The target was a DinB-like domain-containing protein from Gimesia; domains of this family typically form a bundle of four helices. The modelled binding site lay mainly on the target's helices, with a few loop residues at its edge. It combined greasy side chains with histidines, a tryptophan, polar groups and positive charges.

Target sequence: MTVKTAEYNSDLSDIIVRHFSEVDREVYDLKKNFTTASHFRAKRYSENMSIQIATLVELLKFNRIMTLKTIDEISSLTDPQSALAFRPGPGRAHIAWQFMHTAITEELFATDRLRKTDSKLSDLFSLYEKGSTAVDEIPSLDDIKNTLSQSRENLLETIQLIPETDLDLVKAGLQERGWSYEMALKILCWHETHHQGQAHLTLNSWKAIH

The binder was a 71-residue minibinder with three helices, the second and third of which supplied most of the starting contacts.

Starting design: MEKLESLEEFYDEYEEYYEELKEMFPELPDSNVLLMAMQVMTFLYSYDYTDYDKAEDFWDKFHEKVFEMIF

Modelled complex:
Amino acid sequence: MTVKTAEYNSDLSDIIVRHFSEVDREVYDLKKNFTTASHFRAKRYSENMSIQIATLVELLKFNRIMTLKTIDEISSLTDPQSALAFRPGPGRAHIAWQFMHTAITEELFATDRLRKTDSKLSDLFSLYEKGSTAVDEIPSLDDIKNTLSQSRENLLETIQLIPETDLDLVKAGLQERGWSYEMALKILCWHETHHQGQAHLTLNSWKAIH
Amino acid sequence: MEKLESLEEFYDEYEEYYEELKEMFPELPDSNVLLMAMQVMTFLYSYDYTDYDKAEDFWDKFHEKVFEMIF
Repeated sequence: MTVKTAEYNSDLSDIIVRHFSEVDREVYDLKKNFTTASHFRAKRYSENMSIQIATLVELLKFNRIMTLKTIDEISSLTDPQSALAFRPGPGRAHIAWQFMHTAITEELFATDRLRKTDSKLSDLFSLYEKGSTAVDEIPSLDDIKNTLSQSRENLLETIQLIPETDLDLVKAGLQERGWSYEMALKILCWHETHHQGQAHLTLNSWKAIH
Repeated sequence: MEKLESLEEFYDEYEEYYEELKEMFPELPDSNVLLMAMQVMTFLYSYDYTDYDKAEDFWDKFHEKVFEMIF
């Protein structure tokens, strides 16, 4: 264990501990019996499968906290729309596309993939789905935040409908891809991390020249 | 915060985060801890890079490697 690693990890450890402490507290409130911080880490609740879903949901929440921190940085700029429209190179996506693509991919998973339902955001799919070209016209920061909030709400509601015993099954819209529910949730965790990173790198490039 | 200069340094740092998180959360599935370490590293190191083309190449390769480790 190096001093450098410990220094980085102190801020990171605080973020992780706060996040998982909030989860542990919520579980404790629901179970009525025990303080859950050490309970979550040292022993499982009544069902091992509920821990797996709960931790994937917490990874999704952690992702969104990071995405919203980058959005908060953008909102504090003199000209947030200039940063949102910025492309780090010719033909590359701007920050607005990165956030909208995150939301639209999440919405597609929540509706089409996980339960094969329609979406109120469907008019946005062709603009922001995988393989789309980032057009120069962009939504406002408020519209981006609202879209991210709506897709997350739909995802969390959809996850509540998945029986724990089905996690390893390939059902609904996932049959076309051969993905289990658990695999789909892990892909979502990976996906937002990737695009949050791209958005933040693009913001860094914007700041370097403005 | 000190920049990482190569993919090897990225992978070494990622392994250290992963091992530390495994010690903190020994009952979590390995794939969840791999994703958590990826999230943490992406967030912390995203602040250190202003050369987009170099940083993007490292991030894409790093994120693809994590994907392969999990899936």

The structures and binding effects described here all came from computation; none was measured. Each variant was built on the reference, meaning the best design at that point, beginning with the starting design. A variant became the reference only if it ranked higher.

L28D/L35F/D60Y was predicted to bind much worse than the reference. Leu28, in the loop before helix 2, had packed on target Thr55; Asp28 kept that contact and added a salt bridge with target Arg41. Phe35 touched the same residues as Leu35, and Tyr60 exchanged a hydrogen bond with target Gln198 for one with target His194. The pose shifted, and Asn32 lost its hydrogen bond to target Thr55. The new contacts do not explain so large a drop, and the three substitutions cannot be separated.

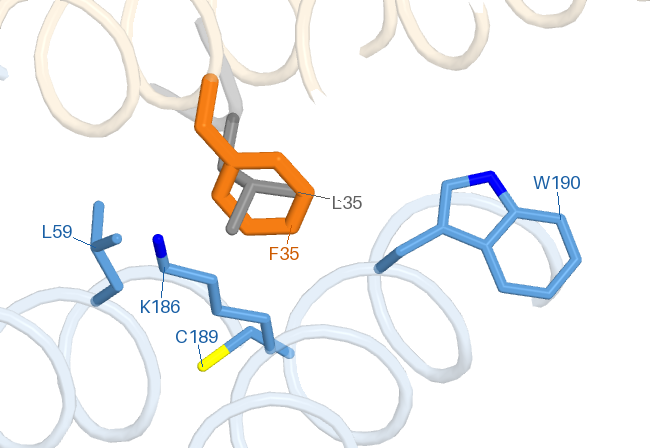
L35F beside target Leu59, Lys186, Cys189 and Trp190, with the old side chain gray, the new one orange and the target residues blue. Only one of the repeated predictions is pictured each time, with dashes for its possible hydrogen bonds; the description keeps to bonds found in a majority of the models.

Q39F ranked about level with the reference, which was retained. In helix 2, the Gln39 side chain had hydrogen-bonded to the backbone of target Leu59 and packed on Phe62, Asn63 and Thr193. Phe39 gave up the hydrogen bond and reached target Leu30, Leu59 and Met66 instead. Greasy packing probably offset the lost polar contact.

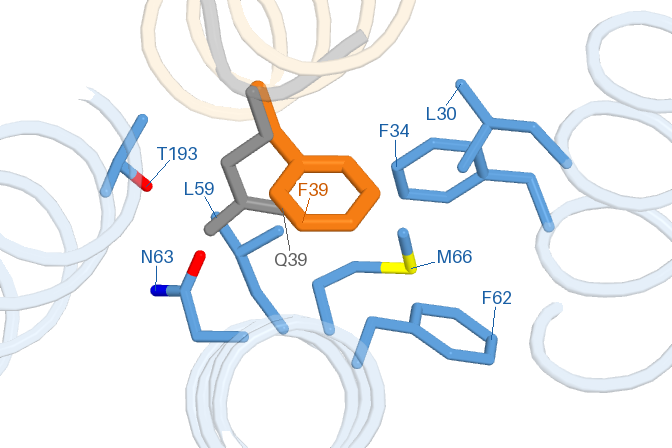
Q39F among target Leu30, Phe34, Leu59, Phe62, Asn63, Met66 and Thr193.

For F43V, the predicted effect was close to neutral. Phe43, one helical turn further along, had packed on target Met66 and Lys69. The smaller Val43 kept Met66, lost Lys69 and touched target Leu30 after a shift in pose. Val43 was still hydrophobic, which may be why little changed.

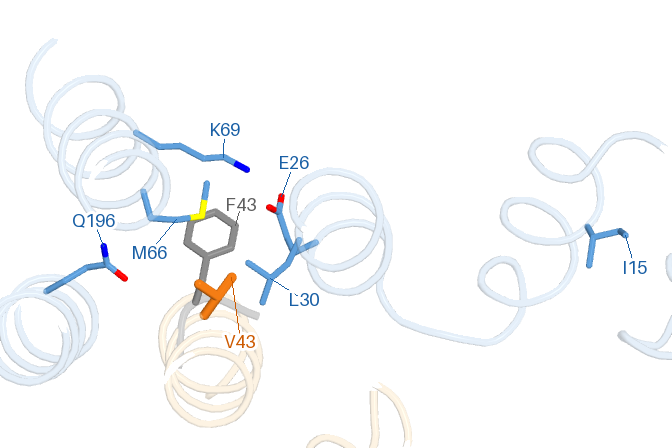
F43V near target Ile15, Glu26, Leu30, Met66, Lys69 and Gln196.

T42L/Y49L/A55I was much less likely to bind, by the model. In the reference, Thr42 packed on target Thr193, the backbone of Tyr49 hydrogen-bonded to target Asn204, and Ala55 packed on target Leu201. All three substitutions brought in bulkier or greasier aliphatic side chains, but the variant's pose was too uncertain to show what became of these contacts. The cause stays open.

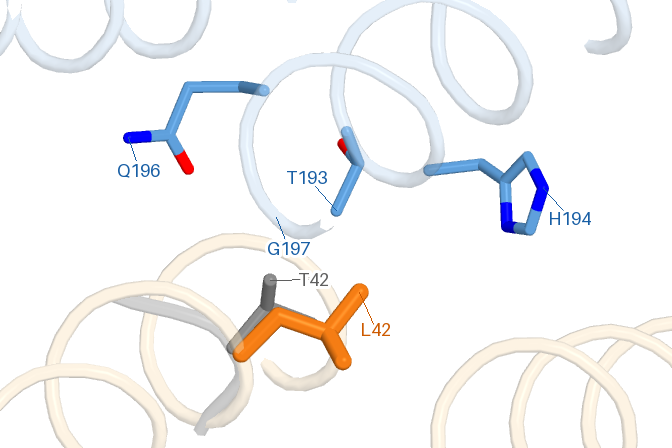
T42L laid onto the earlier design's pose, near target Thr193, His194, Gln196 and Gly197.

With M38W, the modelled interaction became far weaker. Met38, in helix 2, had packed on target Trp190 and Thr193. Trp38 kept both and added target His194, yet the pose shifted: Asn32 lost its hydrogen bond to target Thr55, and Phe43 and Thr50 lost packing on target Lys69 and Ala208. The bulk of tryptophan may have disturbed the surrounding fit more than its extra contact helped.

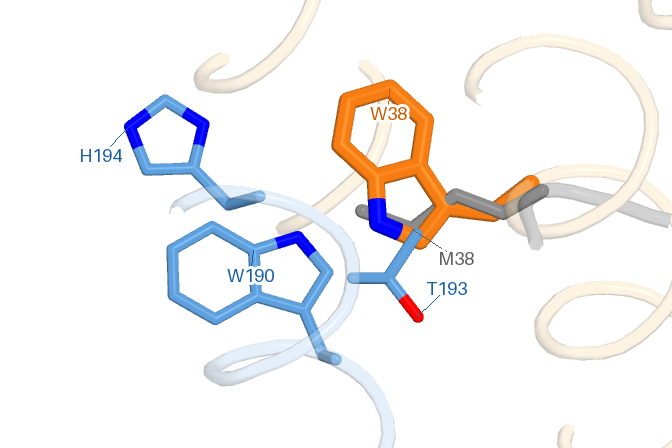
M38W against target Trp190, Thr193 and His194.

F25P/Y47Q/D53S ranked far lower than the reference. Phe25, in the loop after helix 1, had made only slight contact with the target, and so did Pro25. Gln47 kept the packing of Tyr47 on target His200 but lost its hydrogen bond to target Glu73. At the start of helix 3, Ser53 could not replace the salt bridge between Asp53 and target Arg92. Losing that charge pair is a plausible contributor, although the substitutions came together.

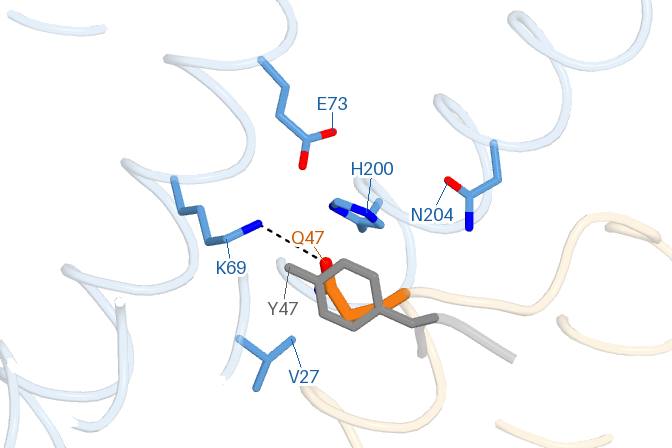
Y47Q near target Val27, Lys69, Glu73, His200 and Asn204.

E27W/V40L/F71Y had a strongly negative predicted effect. Glu27 had touched the target only lightly, and Trp27 found no steady contact. Leu40 packed on target Phe20 rather than Phe62, while Tyr71, at the end of the chain, kept target Met183 and Lys186 but lost Ile187. His63 also lost its backbone hydrogen bond to target Trp190. This scattered loss of contacts fits the result without identifying one cause.

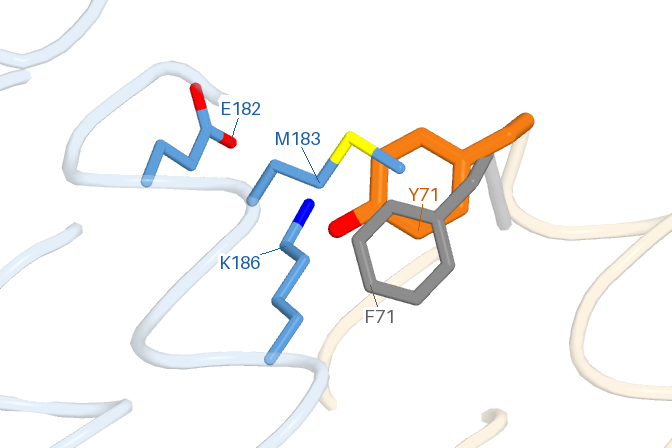
F71Y near target Glu182, Met183 and Lys186, with the old binder laid onto the new pose.

H63Q was predicted to bind much worse. In helix 3, His63 had packed on target Trp190 and His194, hydrogen-bonded to His194, and made a backbone hydrogen bond to Trp190. Gln63 made only faint contact with this patch, despite new packing elsewhere by Phe25, Asn32 and Met36. Glutamine is polar but lacks histidine's aromatic ring, which may matter beside these target residues.

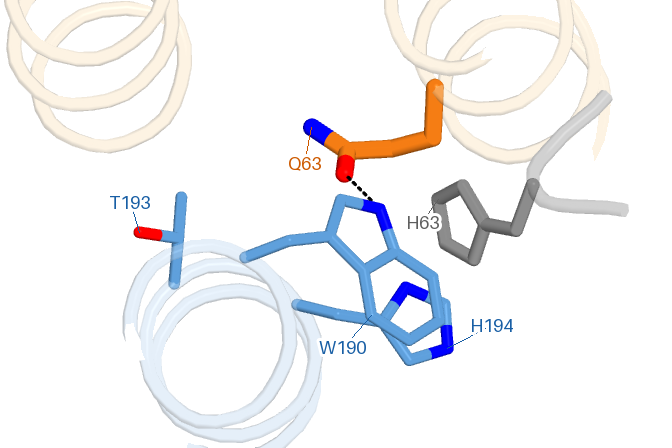
H63Q beside target Trp190, Thr193 and His194.

Y17E/Y47M/Y49G was also far less likely to bind, by the model. Tyr17, in helix 1, had no steady target contact in the reference. Tyr47 contacted target Glu73 and His200, and the backbone of Tyr49 hydrogen-bonded to target Asn204. No reliable pose was obtained for the variant, so its contacts cannot account for the drop or apportion it among the three substitutions.

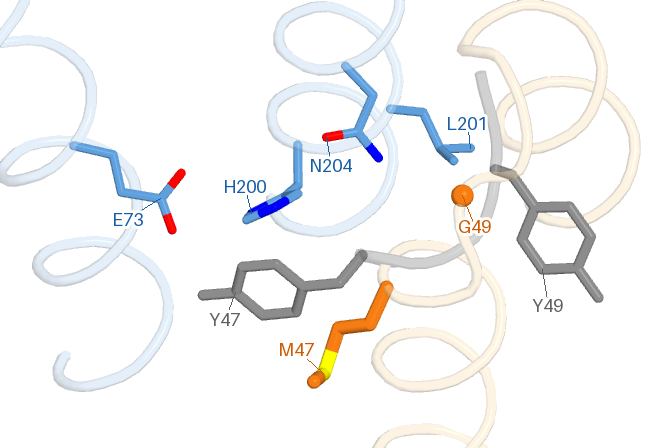
Y47M and Y49G laid onto the earlier design's pose, near target Glu73, His200, Leu201 and Asn204.

H63K returned to helix 3, and the modelled interaction was again much weaker. Lys63 still packed on target Trp190, but both hydrogen bonds and the contact with target His194 were gone. Like glutamine, lysine has no aromatic ring, and its positive charge did not make up for the histidine contacts.

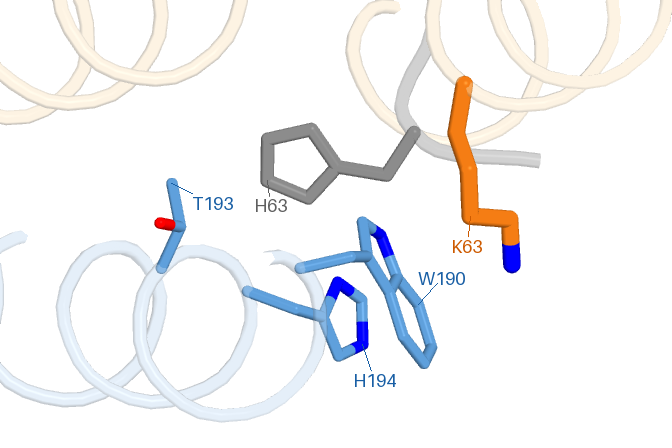
H63K beside target Trp190, Thr193 and His194.

Y47Q, now on its own, ranked higher than the reference and replaced it. Near the end of helix 2, Gln47 kept packing on target His200 and exchanged the hydrogen bond with target Glu73 for one with target Glu22. Met24 and Phe25 gained packing on target Val27, Leu30 and Phe34. A smaller polar side chain may simply have fitted better here. The result also suggests that the earlier loss with F25P/Y47Q/D53S came from F25P, D53S or the combination.

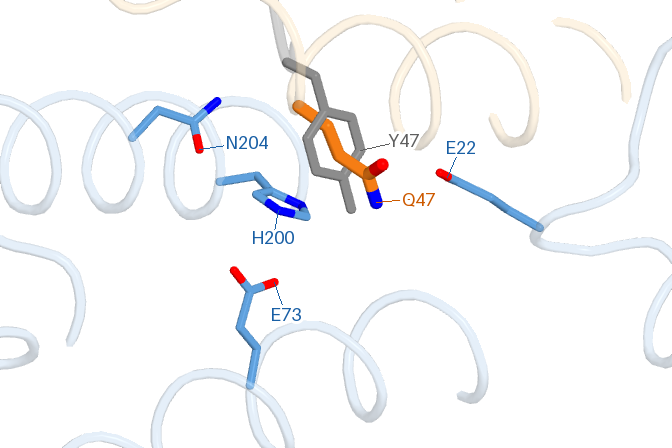
Y47Q near target Glu22, Glu73, His200 and Asn204.

E56N, tested on the Gln47 reference, left the prediction essentially unchanged and was not adopted. In helix 3, Glu56 had formed a salt bridge with target Arg92; Asn56 hydrogen-bonded to target Gln198 instead. The new polar contact probably offset the lost charge pair.

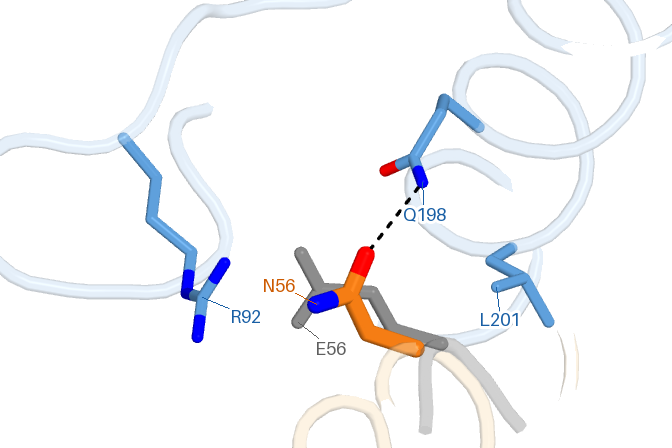
E56N near target Arg92, Gln198 and Leu201.

W59M made little predicted difference, and the reference stood. Trp59, also in helix 3, had packed on target Leu201. Met59 kept that contact and added target Gly197, while packing by Met24 and Phe25 was rearranged. A flexible hydrophobic side chain seemed able to stand in for the aromatic one.

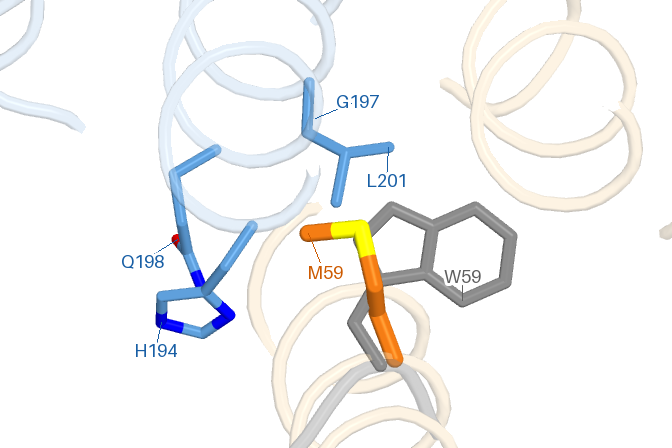
W59M near target His194, Gly197, Gln198 and Leu201.

L44K was likewise predicted to bind about as well as the reference, without replacing it. Leu44, in helix 2, had packed on target Glu22 and Val23; Lys44 kept only Val23. Gln39 gained a hydrogen bond to target Asn63, while Met24 and Phe25 lost packing on target Val27. The long carbon chain of lysine may have preserved enough contact.

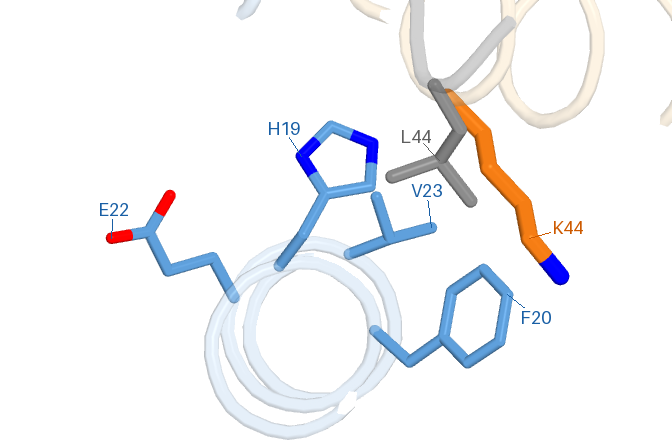
L44K near target His19, Phe20, Glu22 and Val23.

S46A/Y52F/E56N had a positive predicted effect and became the reference. Ala46, in helix 2, lost the serine's side-chain hydrogen bond to target His200 but kept its packing there and on Leu201, as well as its backbone hydrogen bond to target Asn204. Phe52, in helix 3, lost a hydrogen bond to target Gln198 but kept packing on Pro88, Arg92, Leu201 and Thr202. Asn56 again bonded to target Gln198. Less polar side chains at 46 and 52 may have suited these packed positions. E56N had changed little alone, but the shares of S46A, Y52F and any joint effect remain unresolved.

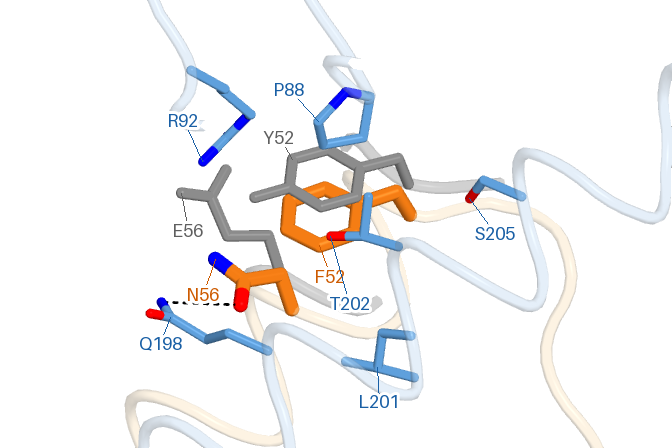
Y52F and E56N near target Pro88, Arg92, Gln198, Leu201, Thr202 and Ser205.

T50S, added to that reference, ranked about the same and was set aside. Thr50, in the loop between helices 2 and 3, had packed on target Ala208 and made a backbone hydrogen bond to target Ser205. Ser50 kept only light contact with this area, suggesting that these contacts contributed little to the prediction.

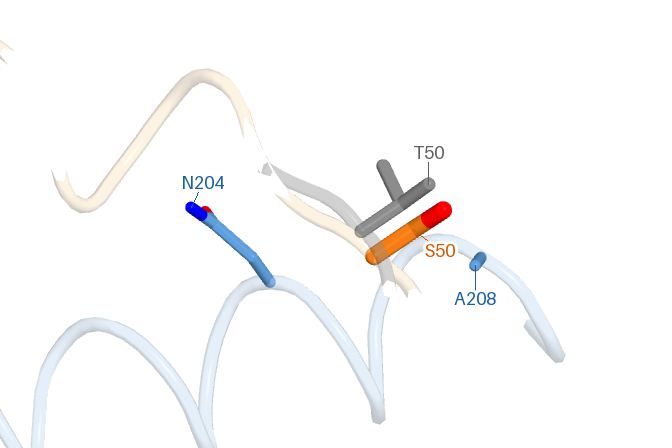
T50S near target Asn204 and Ala208.

Q39I/F43N/N56D was predicted to bind far worse. Ile39 lost the hydrogen bonds of Gln39 to target Asn63, Thr193 and Gln196. Asn43 kept only target Met66 from a patch that had also included Val23, Lys69 and His200. Asp56 regained a salt bridge with target Arg92 and kept the hydrogen bond to Gln198. Loss of polar contacts at 39 and greasy packing at 43 could both have contributed, but the variant does not separate them.

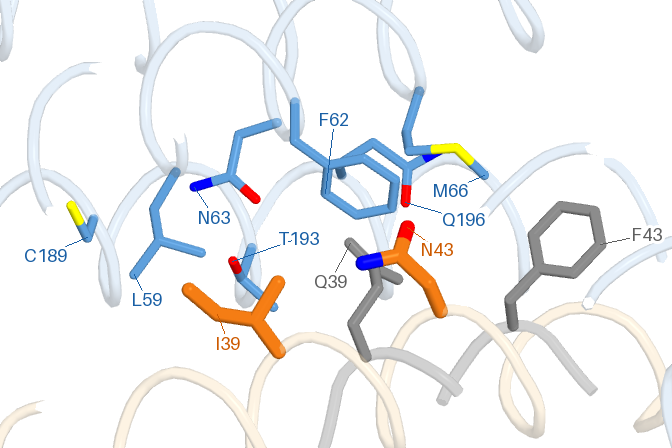
Q39I and F43N among target Leu59, Phe62, Asn63, Met66, Cys189, Thr193 and Gln196.

E13D/M36F/V66I ranked lower than the reference, which was kept. Asp13, in helix 1, gained a hydrogen bond to target Ser13. Phe36, in helix 2, gained target Val27 but lost Phe34, and Ile66, in helix 3, lost a slight contact with target Trp190. Tyr17 and Met24 also lost packing on target His19 and Val27. The rigid ring of phenylalanine may have fitted less well than methionine, but the effect cannot be assigned to one substitution.

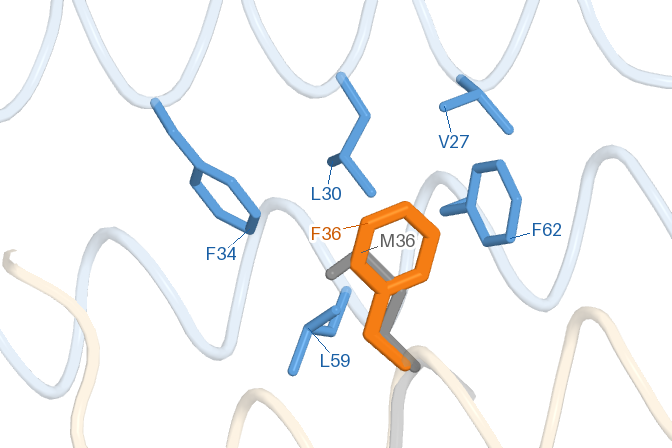
M36F near target Val27, Leu30, Phe34, Leu59 and Phe62.

The best design overall was therefore the starting design with S46A/Y47Q/Y52F/E56N, and it was predicted to bind better than the start.

Final design: MEKLESLEEFYDEYEEYYEELKEMFPELPDSNVLLMAMQVMTFLYAQDYTDFDKANDFWDKFHEKVFEMIF

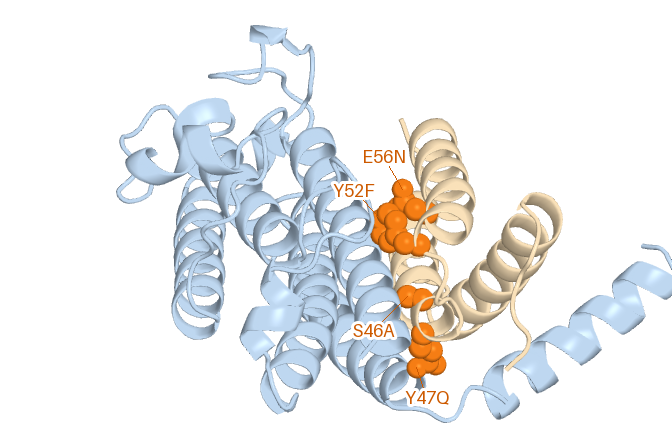
The whole final complex, with the target pale blue, the binder pale orange and the side chains that differ from the start shown as orange spheres.

For this target, the predictions most clearly favored histidine at binder position 63, against target Trp190 and His194; neither glutamine nor lysine could replace it. They also favored methionine at 38, where tryptophan was strongly disfavored, and glutamine rather than tyrosine at 47.

Alanine at 46 and phenylalanine at 52 were favored as part of a joint change, so their separate value is uncertain. Position 56 accepted glutamate or asparagine, 59 tryptophan or methionine, 44 leucine or lysine, and 50 threonine or serine, all with little predicted difference. Single changes to phenylalanine at 39 and valine at 43 were tolerated in the starting design, but isoleucine at 39 with asparagine at 43 belonged to a much weaker variant. Keeping Gln39 and a hydrophobic residue at 43 is the cautious choice.

In the final model, Leu35, Met36, Phe67 and Phe71 supplied further greasy packing, and Asp53 paired with target Arg92. The predictions gave reason to avoid combining proline at 25 with serine at 53. Changes at 28, 35 and 60, at 42, 49 and 55, or at 27, 40 and 71 were tested only in groups that fared much worse, so which of them did the harm is unknown.